The target was the minor capsid protein from Ligilactobacillus, possibly a single domain of it: MDLTEMLATKINEMQNLPYPCVINYLSENEGLAIYPVVGSATEFADWAGNLTKNIKYEIQMRGTDPQLCINTMWRIASMLDSLEKLDSKNGSYIFQDLNIDNEPSLTDADTSGHFQYTLGFSVQIYQTKGMLNNG

The starting antibody Fv had heavy (HC) and light (LC) variable domains, each numbered sequentially: VH: EVQLQQSGPELVKPGASVKISCKASGYNFSIGSMHWVKQSHGKSLEWVGYTILYNGETGYNQKFKSKATLTLDNSSRTAYMELRSLTSEDSAVYYCVRTGVFEEGSYKIYWGQGTTLTVSS VL: DIKMTQSPSSMYASLGERVTITCKASQGIGKYLSWFQQKPGKSPKTLIYRASRLSDGVPSRFSGSGSGQDYSLTISSLEYEDMGIYYCLQYYSLPLTFGAGTKLELK

A model of the two together, with the target as the first chain:
């Protein structure tokens, strides 16, 4: 299932992003990363036997300019909140909705002057039986 | 607010066909599946079949396979059930039911208001 | 086809009484069971999905339980607005099948 890759691609299409968004990796010094929240997924079968899933994500940004970090994170949050579609490239899911769960906030600061900001969101997807077999 | 709006009551003669509509309001029509349920007076509910809203794929209860045709029009956000070769046994209230919608951490099942079909000679 | 046997077919109960309605499936259905309420002249309203999960806006006096073939709906303390017909539905396998209904009336 390519949902995480499609989210990262969508973020990386944004203008004037100071760092590329990388999956599951945040540089010790400066960077931008997206993480699926392990064990957070919930799923429900519909009457046709297809699955509705809710999957939680975090985006983390680290840098030395806290104003740049918070402004970038709010731009990302606004873009994600406005998404109406996010097509899979390999037909493994149908995008349903996206909700911001936790607005951007400072979550860490180190003694070297690096600040870490985090935002959380959830994505709802629909998967047919055929999509699950291709997965 | 009404999530599913069905077409109005129908009075038809035996042997005719009827097409019942179910229009969805709200966001993304392609999410989930649309089901049709028959309720006869004095009888339990019977499942007719479904249409997957993303791709129009259908499945039918064998009892209704020669009776019903399920179709979809994405541009008008409307699902249809056509019933053919009508007899008095087809007189019932028909519901559309949308499933597979997940909103605000909760699984949603939306029922239409029902369409009364009367087949009279 | 999976047969859903619902009981009782009708019952009278007093306000504040604990009410239990049952559904038995002809085979195991993996908790893919829903409960609906229908009032006269109205469309059904979903109460419970996945055997035990309460739908939004449904009062906490409603609960569902069961596994395998045996399922129940409980109203912990009956209220006047709870009158109507209750149905179960299995959505484990096609065709979907419903119970025959339980009519609940005030004593």
């Amino acid at each position: 299932m390519d949902l995480t890759e499609m989210l990262a691609t969508k973020i990386n299409e944004m203008q004037n992003l100071p760092y590329p968004c990388v999956i599951n990796y945040l540089s010790e010094n400066e960077g931008l990363a997206i993480y699926p929240v392990v064990g957070s997924a919930t799923e429900f079968a519909d009457w046709a036997g297809n699955l509705t899933k809710n999957i939680k994500y975090e985006i983390q940004m680290r840098g030395t300019d806290p104003q740049l970090c918070i402004n970038t994170m709010w731009r990302i949050a606004s873009m994600l909140d406005s998404l109406e579609k996010l097509d899979s490239k390999n037909g493994s899911y149908i995008f349903q909705d996206l909700n911001i769960d936790n607005e951007p906030s400072l979550t860490d600061a180190d003694t070297s002057g690096h600040f870490q900001y985090t935002l959380g969101f959830s994505v709802q997807i629909y998967q047919t039986k055929g999509m699950l077999n291709n997965g | 607010e009404v999530q599913l709006q069905q077409s109005g009551p129908e009075l038809v003669k035996p042997g005719a066909s009827v097409k019942i509509s179910c229009k969805a309001s709200g966001y993304n029509f392609s999410i989930g599946s649309m089901h049709w349920v028959k309720q006869s007076h004095g009888k339990s509910l019977e499942w007719v079949g479904y249409t997957i809203l993303y791709n129009g794929e259908t499945g039918y209860n064998q009892k209704f396979k020669s009776k019903a045709t399920l179709t979809l029009d994405n541009s008008s956000r409307t699902a249809y059930m056509e019933l053919r070769s009508l007899t008095s046994e087809d007189s019932a209230v028909y519901y559309c039911v949308r499933t597979g919608v997940f909103e605000e951490g909760s699984y949603k099942i939306y029922w239409g208001q029902g369409t009364t079909l009367t087949v009279s000679s | 086809d999976i047969k859903m046997t619902q009981s009782p077919s009708s019952m009278y109960a007093s306000l504040g009484e604990r009410v239990t309605i049952t559904c038995k499936a002809s085979q195991g259905i993996g908790k893919y069971l829903s409960w609906f309420q229908q009032k006269p002249g109205k469309s059904p309203k979903t109460l419970i999905y996945r055997a035990s999960r309460l739908s939004d806006g449904v009062p906490s006096r409603f609960s569902g339980s069961g596994s395998g073939q045996d399922y129940s709906l409980t109203i912990s303390s009956l209220e006047y607005e709870d009158m109507g017909i209750y149905y179960c539905l299995q959505y484990y396998s096609l065709p979907l099948t419903f119970g025959a209904g339980t009519k609940l009336e005030l004593k």

All structures and binding effects described here, however plausible, were computed rather than measured.

The first step combined HC G32K in CDR-H1 with LC Y49P in the framework. The glycine had grazed target D46 and Y126, and the tyrosine had rested against target F44. The pair was predicted to be severely damaging, and the starting design remained the incumbent, the best so far. No reliable complex emerged. Lysine may have needed too much room, or proline may have distorted the backbone while removing an aromatic contact.

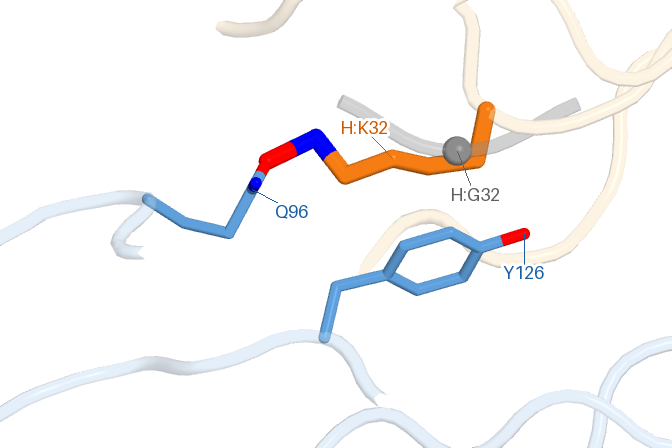
HC G32K beside target Q96 and Y126, with the old side chain gray, the new one orange and target residues blue. In every panel, a dashed line is a polar contact in that particular model; the text follows the consensus of the predictions, so the two can differ.

Step two made HC G100S in CDR-H3, with LC Y91R and LC L96N in CDR-L3. The glycine backbone had hydrogen-bonded to target T52, and both LC residues had packed against target W47. Predicted binding weakened, so the incumbent stayed. Serine bonded to target T52, arginine to the backbone of target A45 and D46, and asparagine to that of target W47. However, the pose shifted, and HC T99 and HC Y107 lost their bonds to the target backbone. The new polar contacts probably did not repay those losses and the less hydrophobic setting around the tryptophan.

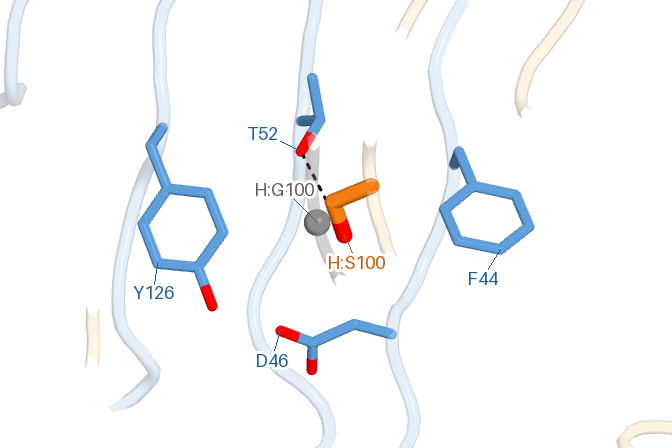
HC G100S with target F44, D46, T52 and Y126.

Next came HC I52F in CDR-H2 and LC Y32F in CDR-L1. The isoleucine had lightly touched target N50, Y126 and T128, while the tyrosine had lain against target A45. This variant was predicted to weaken binding greatly and was discarded. It could not be placed with confidence, so no contacts explained the result, though crowding at HC 52 was a possibility.

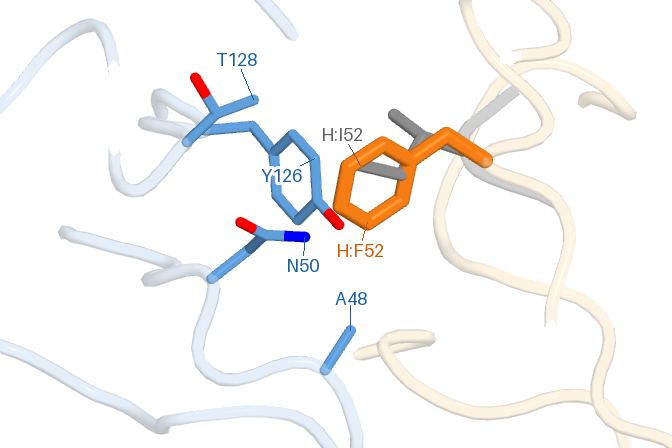
HC I52F with target A48, N50, Y126 and T128.

Step four paired HC Y54F in CDR-H2 with HC I109R in CDR-H3. The tyrosine had covered target I94 and M131, and the isoleucine had just reached target W47. The substitutions were predicted to be tolerated, with no clear gain, and were not kept. Phenylalanine retained both partners and added target Y126, suggesting that the hydroxyl was dispensable. Arginine only brushed target F44 and W47.

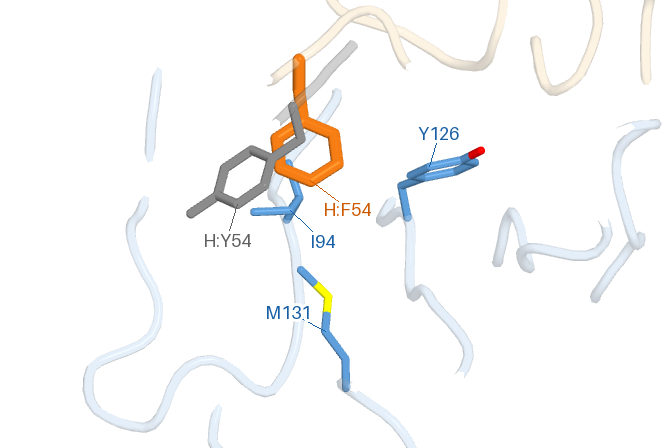
HC Y54F with target I94, Y126 and M131.

In step five, HC I109G and LC Y91G changed two neighbors of target W47, the first in marginal contact and the second packed against it. The prediction was a large loss of binding, and the incumbent stood. No dependable pose was found. Two glycines may have both stripped a wall from the tryptophan's pocket and loosened the loops forming it.

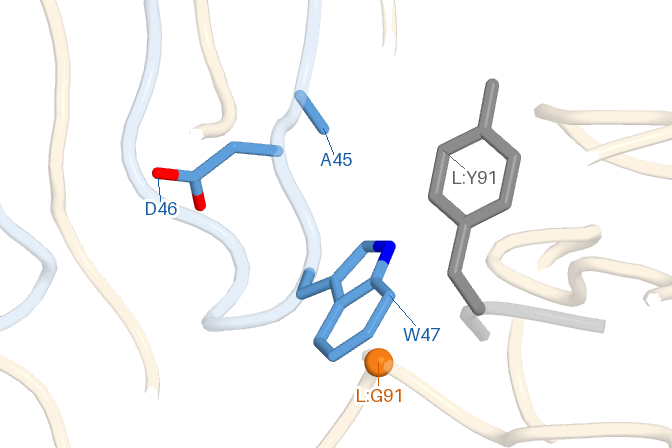
LC Y91G with target A45, D46 and W47.

Step six tried HC G32I with HC F102Y. The glycine had sat at the edge of target D46 and Y126, and the CDR-H3 phenylalanine had spanned target F44, T52, N54 and Q124. Predicted to be highly damaging, the pair was dropped. The binding mode was again uncertain. Both larger residues tried at HC 32 had now accompanied such a result, hinting at limited space, although the added hydroxyl at HC 102 could also have contributed.

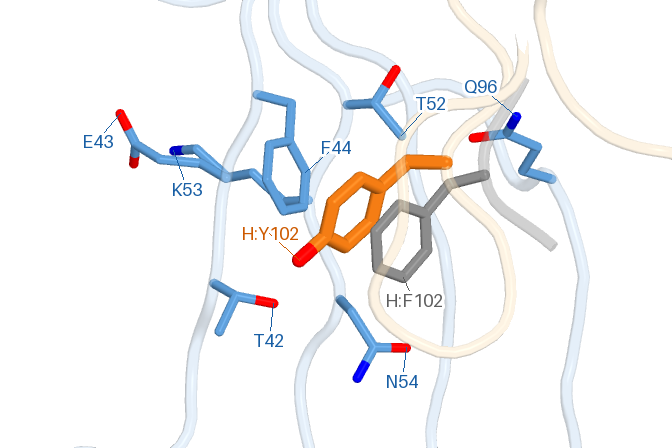
HC F102Y laid onto the earlier design's pose, with target T42, E43, F44, T52, K53, N54 and Q96.

Step seven introduced HC F102M, replacing the same ring over target F44, T52, N54 and Q124, and LC R53K in CDR-L2, where arginine had leaned on target F44. Together they were predicted to strengthen binding, and the variant became the incumbent. Methionine kept the ring's partners, and its backbone hydrogen-bonded to target Q96. Lysine still met target F44, and HC Y107 gained contact with target T52. A flexible hydrophobic side chain may have fitted these strands better than a rigid ring, but neither substitution was tested alone.

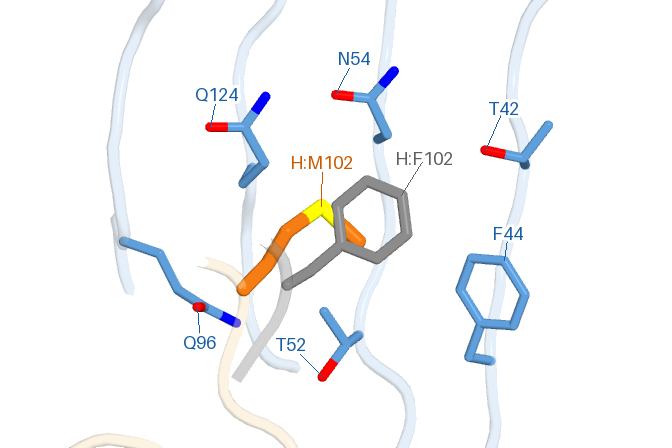
HC F102M with target T42, F44, T52, N54, Q96 and Q124.

Step eight made HC I31S in CDR-H1, plus HC E104K and HC Y107L in CDR-H3. In the incumbent, the isoleucine had touched target I94, Q96 and Y126, the glutamate had lacked a steady partner, and the tyrosine had met target F44 and T52. The set was predicted to be advantageous, and all three were carried forward. Serine hydrogen-bonded to target Q96, lysine reached target N99, and leucine retained target T52. A small hydroxyl group plausibly suited the glutamine's amide, and reversing the charge may have helped near the acidic target D97.

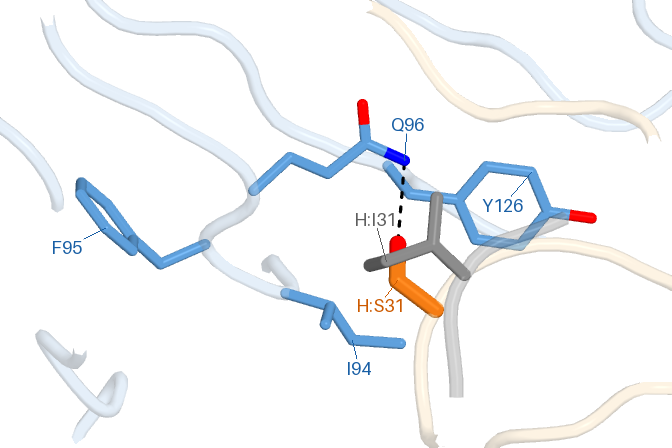
HC I31S with target I94, F95, Q96 and Y126.

HC S31L, HC L107F and LC Y32F followed in step nine. The serine had bonded to target Q96, the leucine had contacted target T52, and the tyrosine target A45. This combination was predicted to weaken binding and was set aside. HC F107 added packing against target F44 and D46, and LC F32 preserved its contact, but HC L31 could only rest against target Q96. The lost hydrogen bond may have outweighed the extra packing.

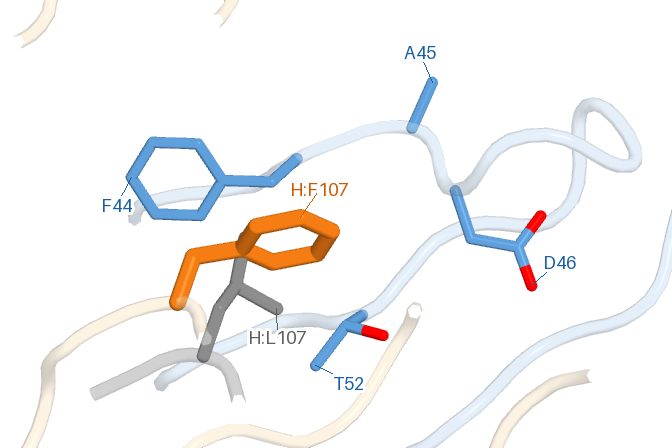
HC L107F with target F44, A45, D46 and T52.

Step ten joined HC Y54K to HC K104N. The tyrosine had lain across target I94 and M131, and the lysine against target N99. Binding was predicted to weaken sharply, leaving the incumbent in place. HC K54 kept target I94 and bonded to the backbone of target F95, but gave up target M131, while HC N104 found no lasting partner. HC S31 and HC M102 also lost their bonds to target Q96. A charged chain was probably a poor replacement for a ring on this hydrophobic patch, though the loss at HC 104 may have mattered too.

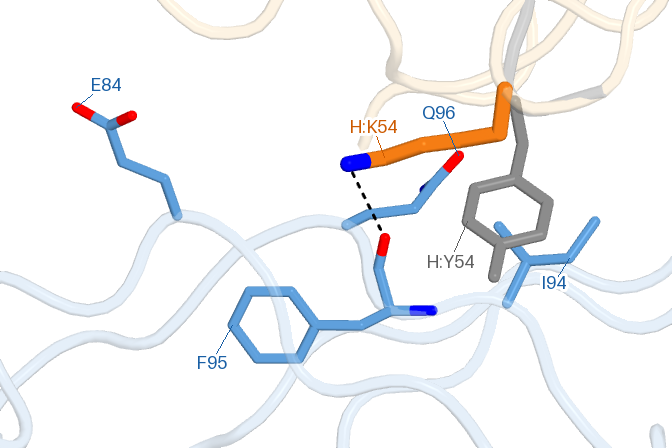
HC Y54K with target E84, I94, F95 and Q96, the old binder laid onto the new pose.

Step eleven combined HC Y54H with LC L94H in CDR-L3. The tyrosine had packed against target I94 and M131, whereas the leucine had scarcely reached target W47. The pair was predicted to be advantageous and gave a new incumbent. HC H54 contacted target I94, Y126 and M131. LC H94 bonded to the backbone of target W47 and packed against target A48, and elsewhere HC Y27 gained a bond to target D97. Histidine offers both a flat ring and polar nitrogens, so it could plausibly serve either site.

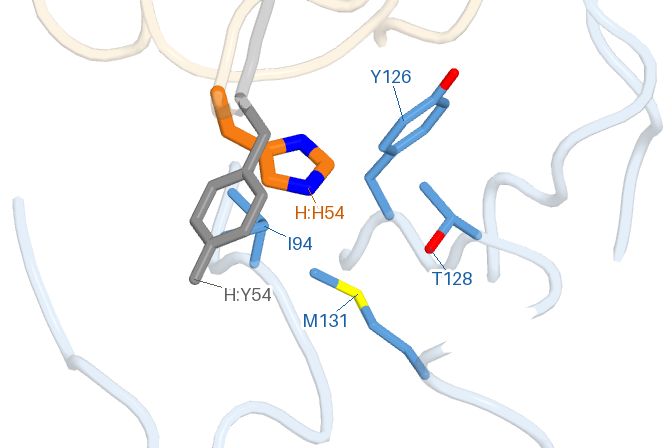
HC Y54H with target I94, Y126, T128 and M131.

Step twelve made HC H54Y, HC K104G and LC H94E. The histidines had held the contacts just described, while the lysine had touched target N99 and bonded through its backbone to target D97. These changes were predicted to be damaging and were not adopted. Tyrosine lacked the contact with target Y126, and neither glycine nor glutamate engaged the target steadily. Losses at all three sites offered a likely explanation, without showing which mattered most.

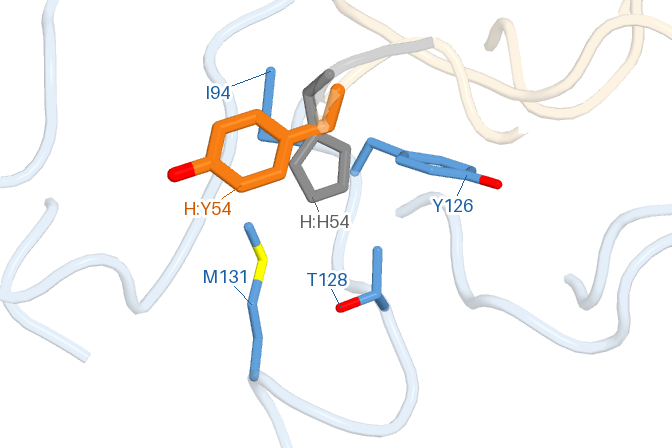
HC H54Y with target I94, Y126, T128 and M131.

In step thirteen, HC E103P in CDR-H3 accompanied LC Y32K. The glutamate had only skimmed target D97, and the tyrosine had rested on target A45. Much weaker binding was predicted, so the incumbent was retained. Proline stayed peripheral, and lysine made no stable contact. Although some contacts formed elsewhere, HC G100 lost its backbone bonds to target T52 and Q96, and HC Y27 its bond to target D97. Proline restricts backbone geometry and may have reshaped CDR-H3.

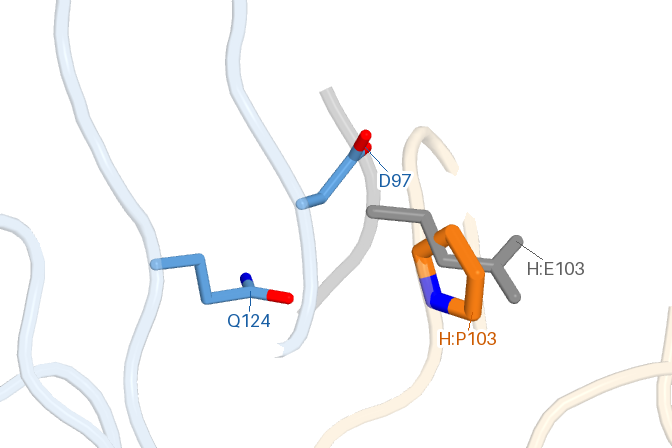
HC E103P with target D97 and Q124.

Step fourteen brought HC N28S and HC H35F in CDR-H1 together with HC M102N. The asparagine had bonded to the backbone of target Q96, and the histidine had packed against target W47 and A48. The methionine had covered target F44, T52, N54 and Q124, with a backbone bond to target Q96. The trio was predicted to be severely damaging and was rejected. With no trustworthy pose, the cause remained open, but three separate parts of the interface had been altered at once.

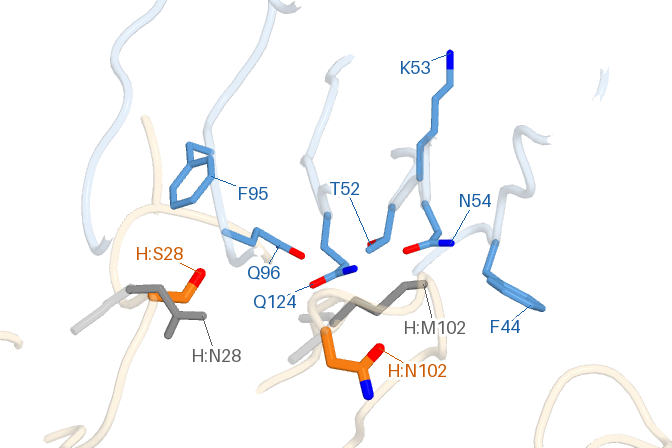
HC M102N and HC N28S laid onto the earlier design's pose, with target F44, T52, K53, N54, F95, Q96 and Q124.

Step fifteen paired HC E103P with HC I109M, at positions that had made only glancing contact with target D97 and W47, respectively. The variant was predicted to weaken binding greatly, and the incumbent held. Methionine now packed against target W47, while HC Y27 again lost its bond to target D97. These modest contact changes did not explain so large an effect.

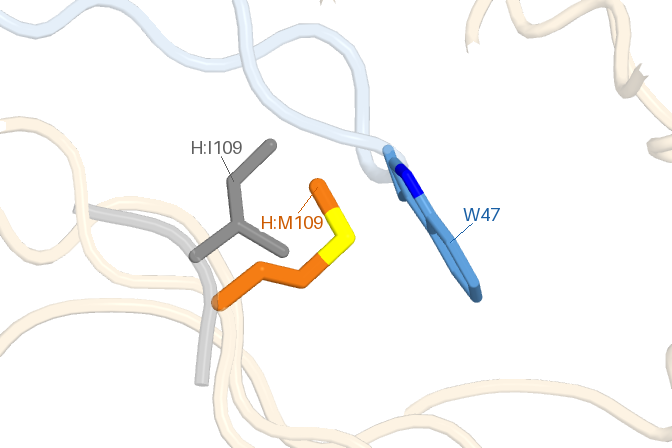
HC I109M with target W47.

Step sixteen combined HC I109M with LC K53R. The isoleucine had grazed target W47, and the lysine had packed against target F44. This pair was predicted to be tolerated, leaving binding about the same, and did not displace the incumbent. Methionine again met target W47, while arginine had no steady partner. By inference, HC E103P was the likelier source of damage in the preceding step, which also fitted step thirteen.

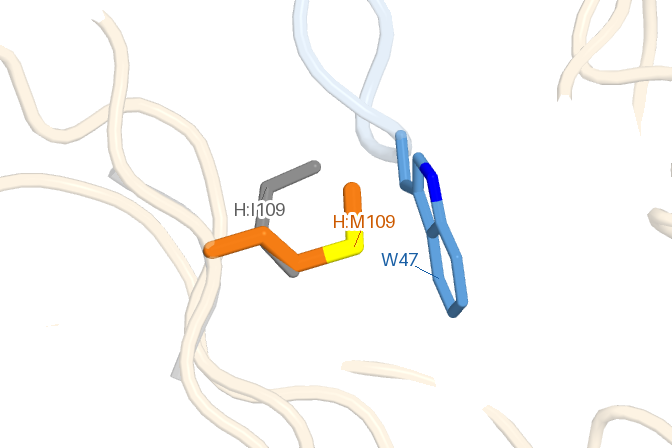
HC I109M beside target W47, in the variant with LC K53R.

The best design overall came from step eleven and was predicted to bind far more strongly than the start. It carried HC I31S, HC Y54H, HC F102M, HC E104K, HC Y107L, LC R53K and LC L94H, and its interface was modelled with confidence.

Its sequence was: VH: EVQLQQSGPELVKPGASVKISCKASGYNFSSGSMHWVKQSHGKSLEWVGYTILHNGETGYNQKFKSKATLTLDNSSRTAYMELRSLTSEDSAVYYCVRTGVMEKGSLKIYWGQGTTLTVSS VL: DIKMTQSPSSMYASLGERVTITCKASQGIGKYLSWFQQKPGKSPKTLIYRASKLSDGVPSRFSGSGSGQDYSLTISSLEYEDMGIYYCLQYYSHPLTFGAGTKLELK

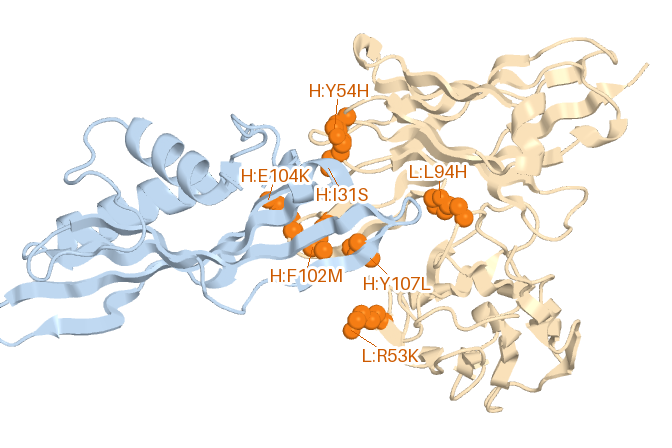
The final complex, with the target pale blue, the binder pale orange and side chains that differ from the start as orange spheres.

Taken together, the predictions favored a largely aromatic and hydrophobic pocket around target W47, built from HC H35, HC V97, HC T99, HC W111, LC L89, LC Y91 and LC L96. HC T99 and LC H94 supplied hydrogen bonds to that tryptophan's backbone, and HC S33 bonded to the neighboring target D46. Along the target's strands, the favored design placed a flexible hydrophobic methionine at HC 102, LC Y49 and LC K53 against target F44, and a ring at LC 32 against target A45. The patch of target I94, Y126 and M131 appeared to suit a ring at HC 54, with histidine in the best combination. Target Q96, D97 and N99 appeared to suit polar partners, namely HC Y27, HC N28, HC S31, HC K104 and the CDR-H3 backbone.

The predictions disfavored variants with added bulk at HC 32 or HC 52, proline at HC 103 or LC 49, lysine at HC 54 or LC 32, or no ring at LC 91. They also went against variants that gave up the serine at HC 31 or the lysine at HC 104. Because every step changed several residues, each preference remained an inference from combinations.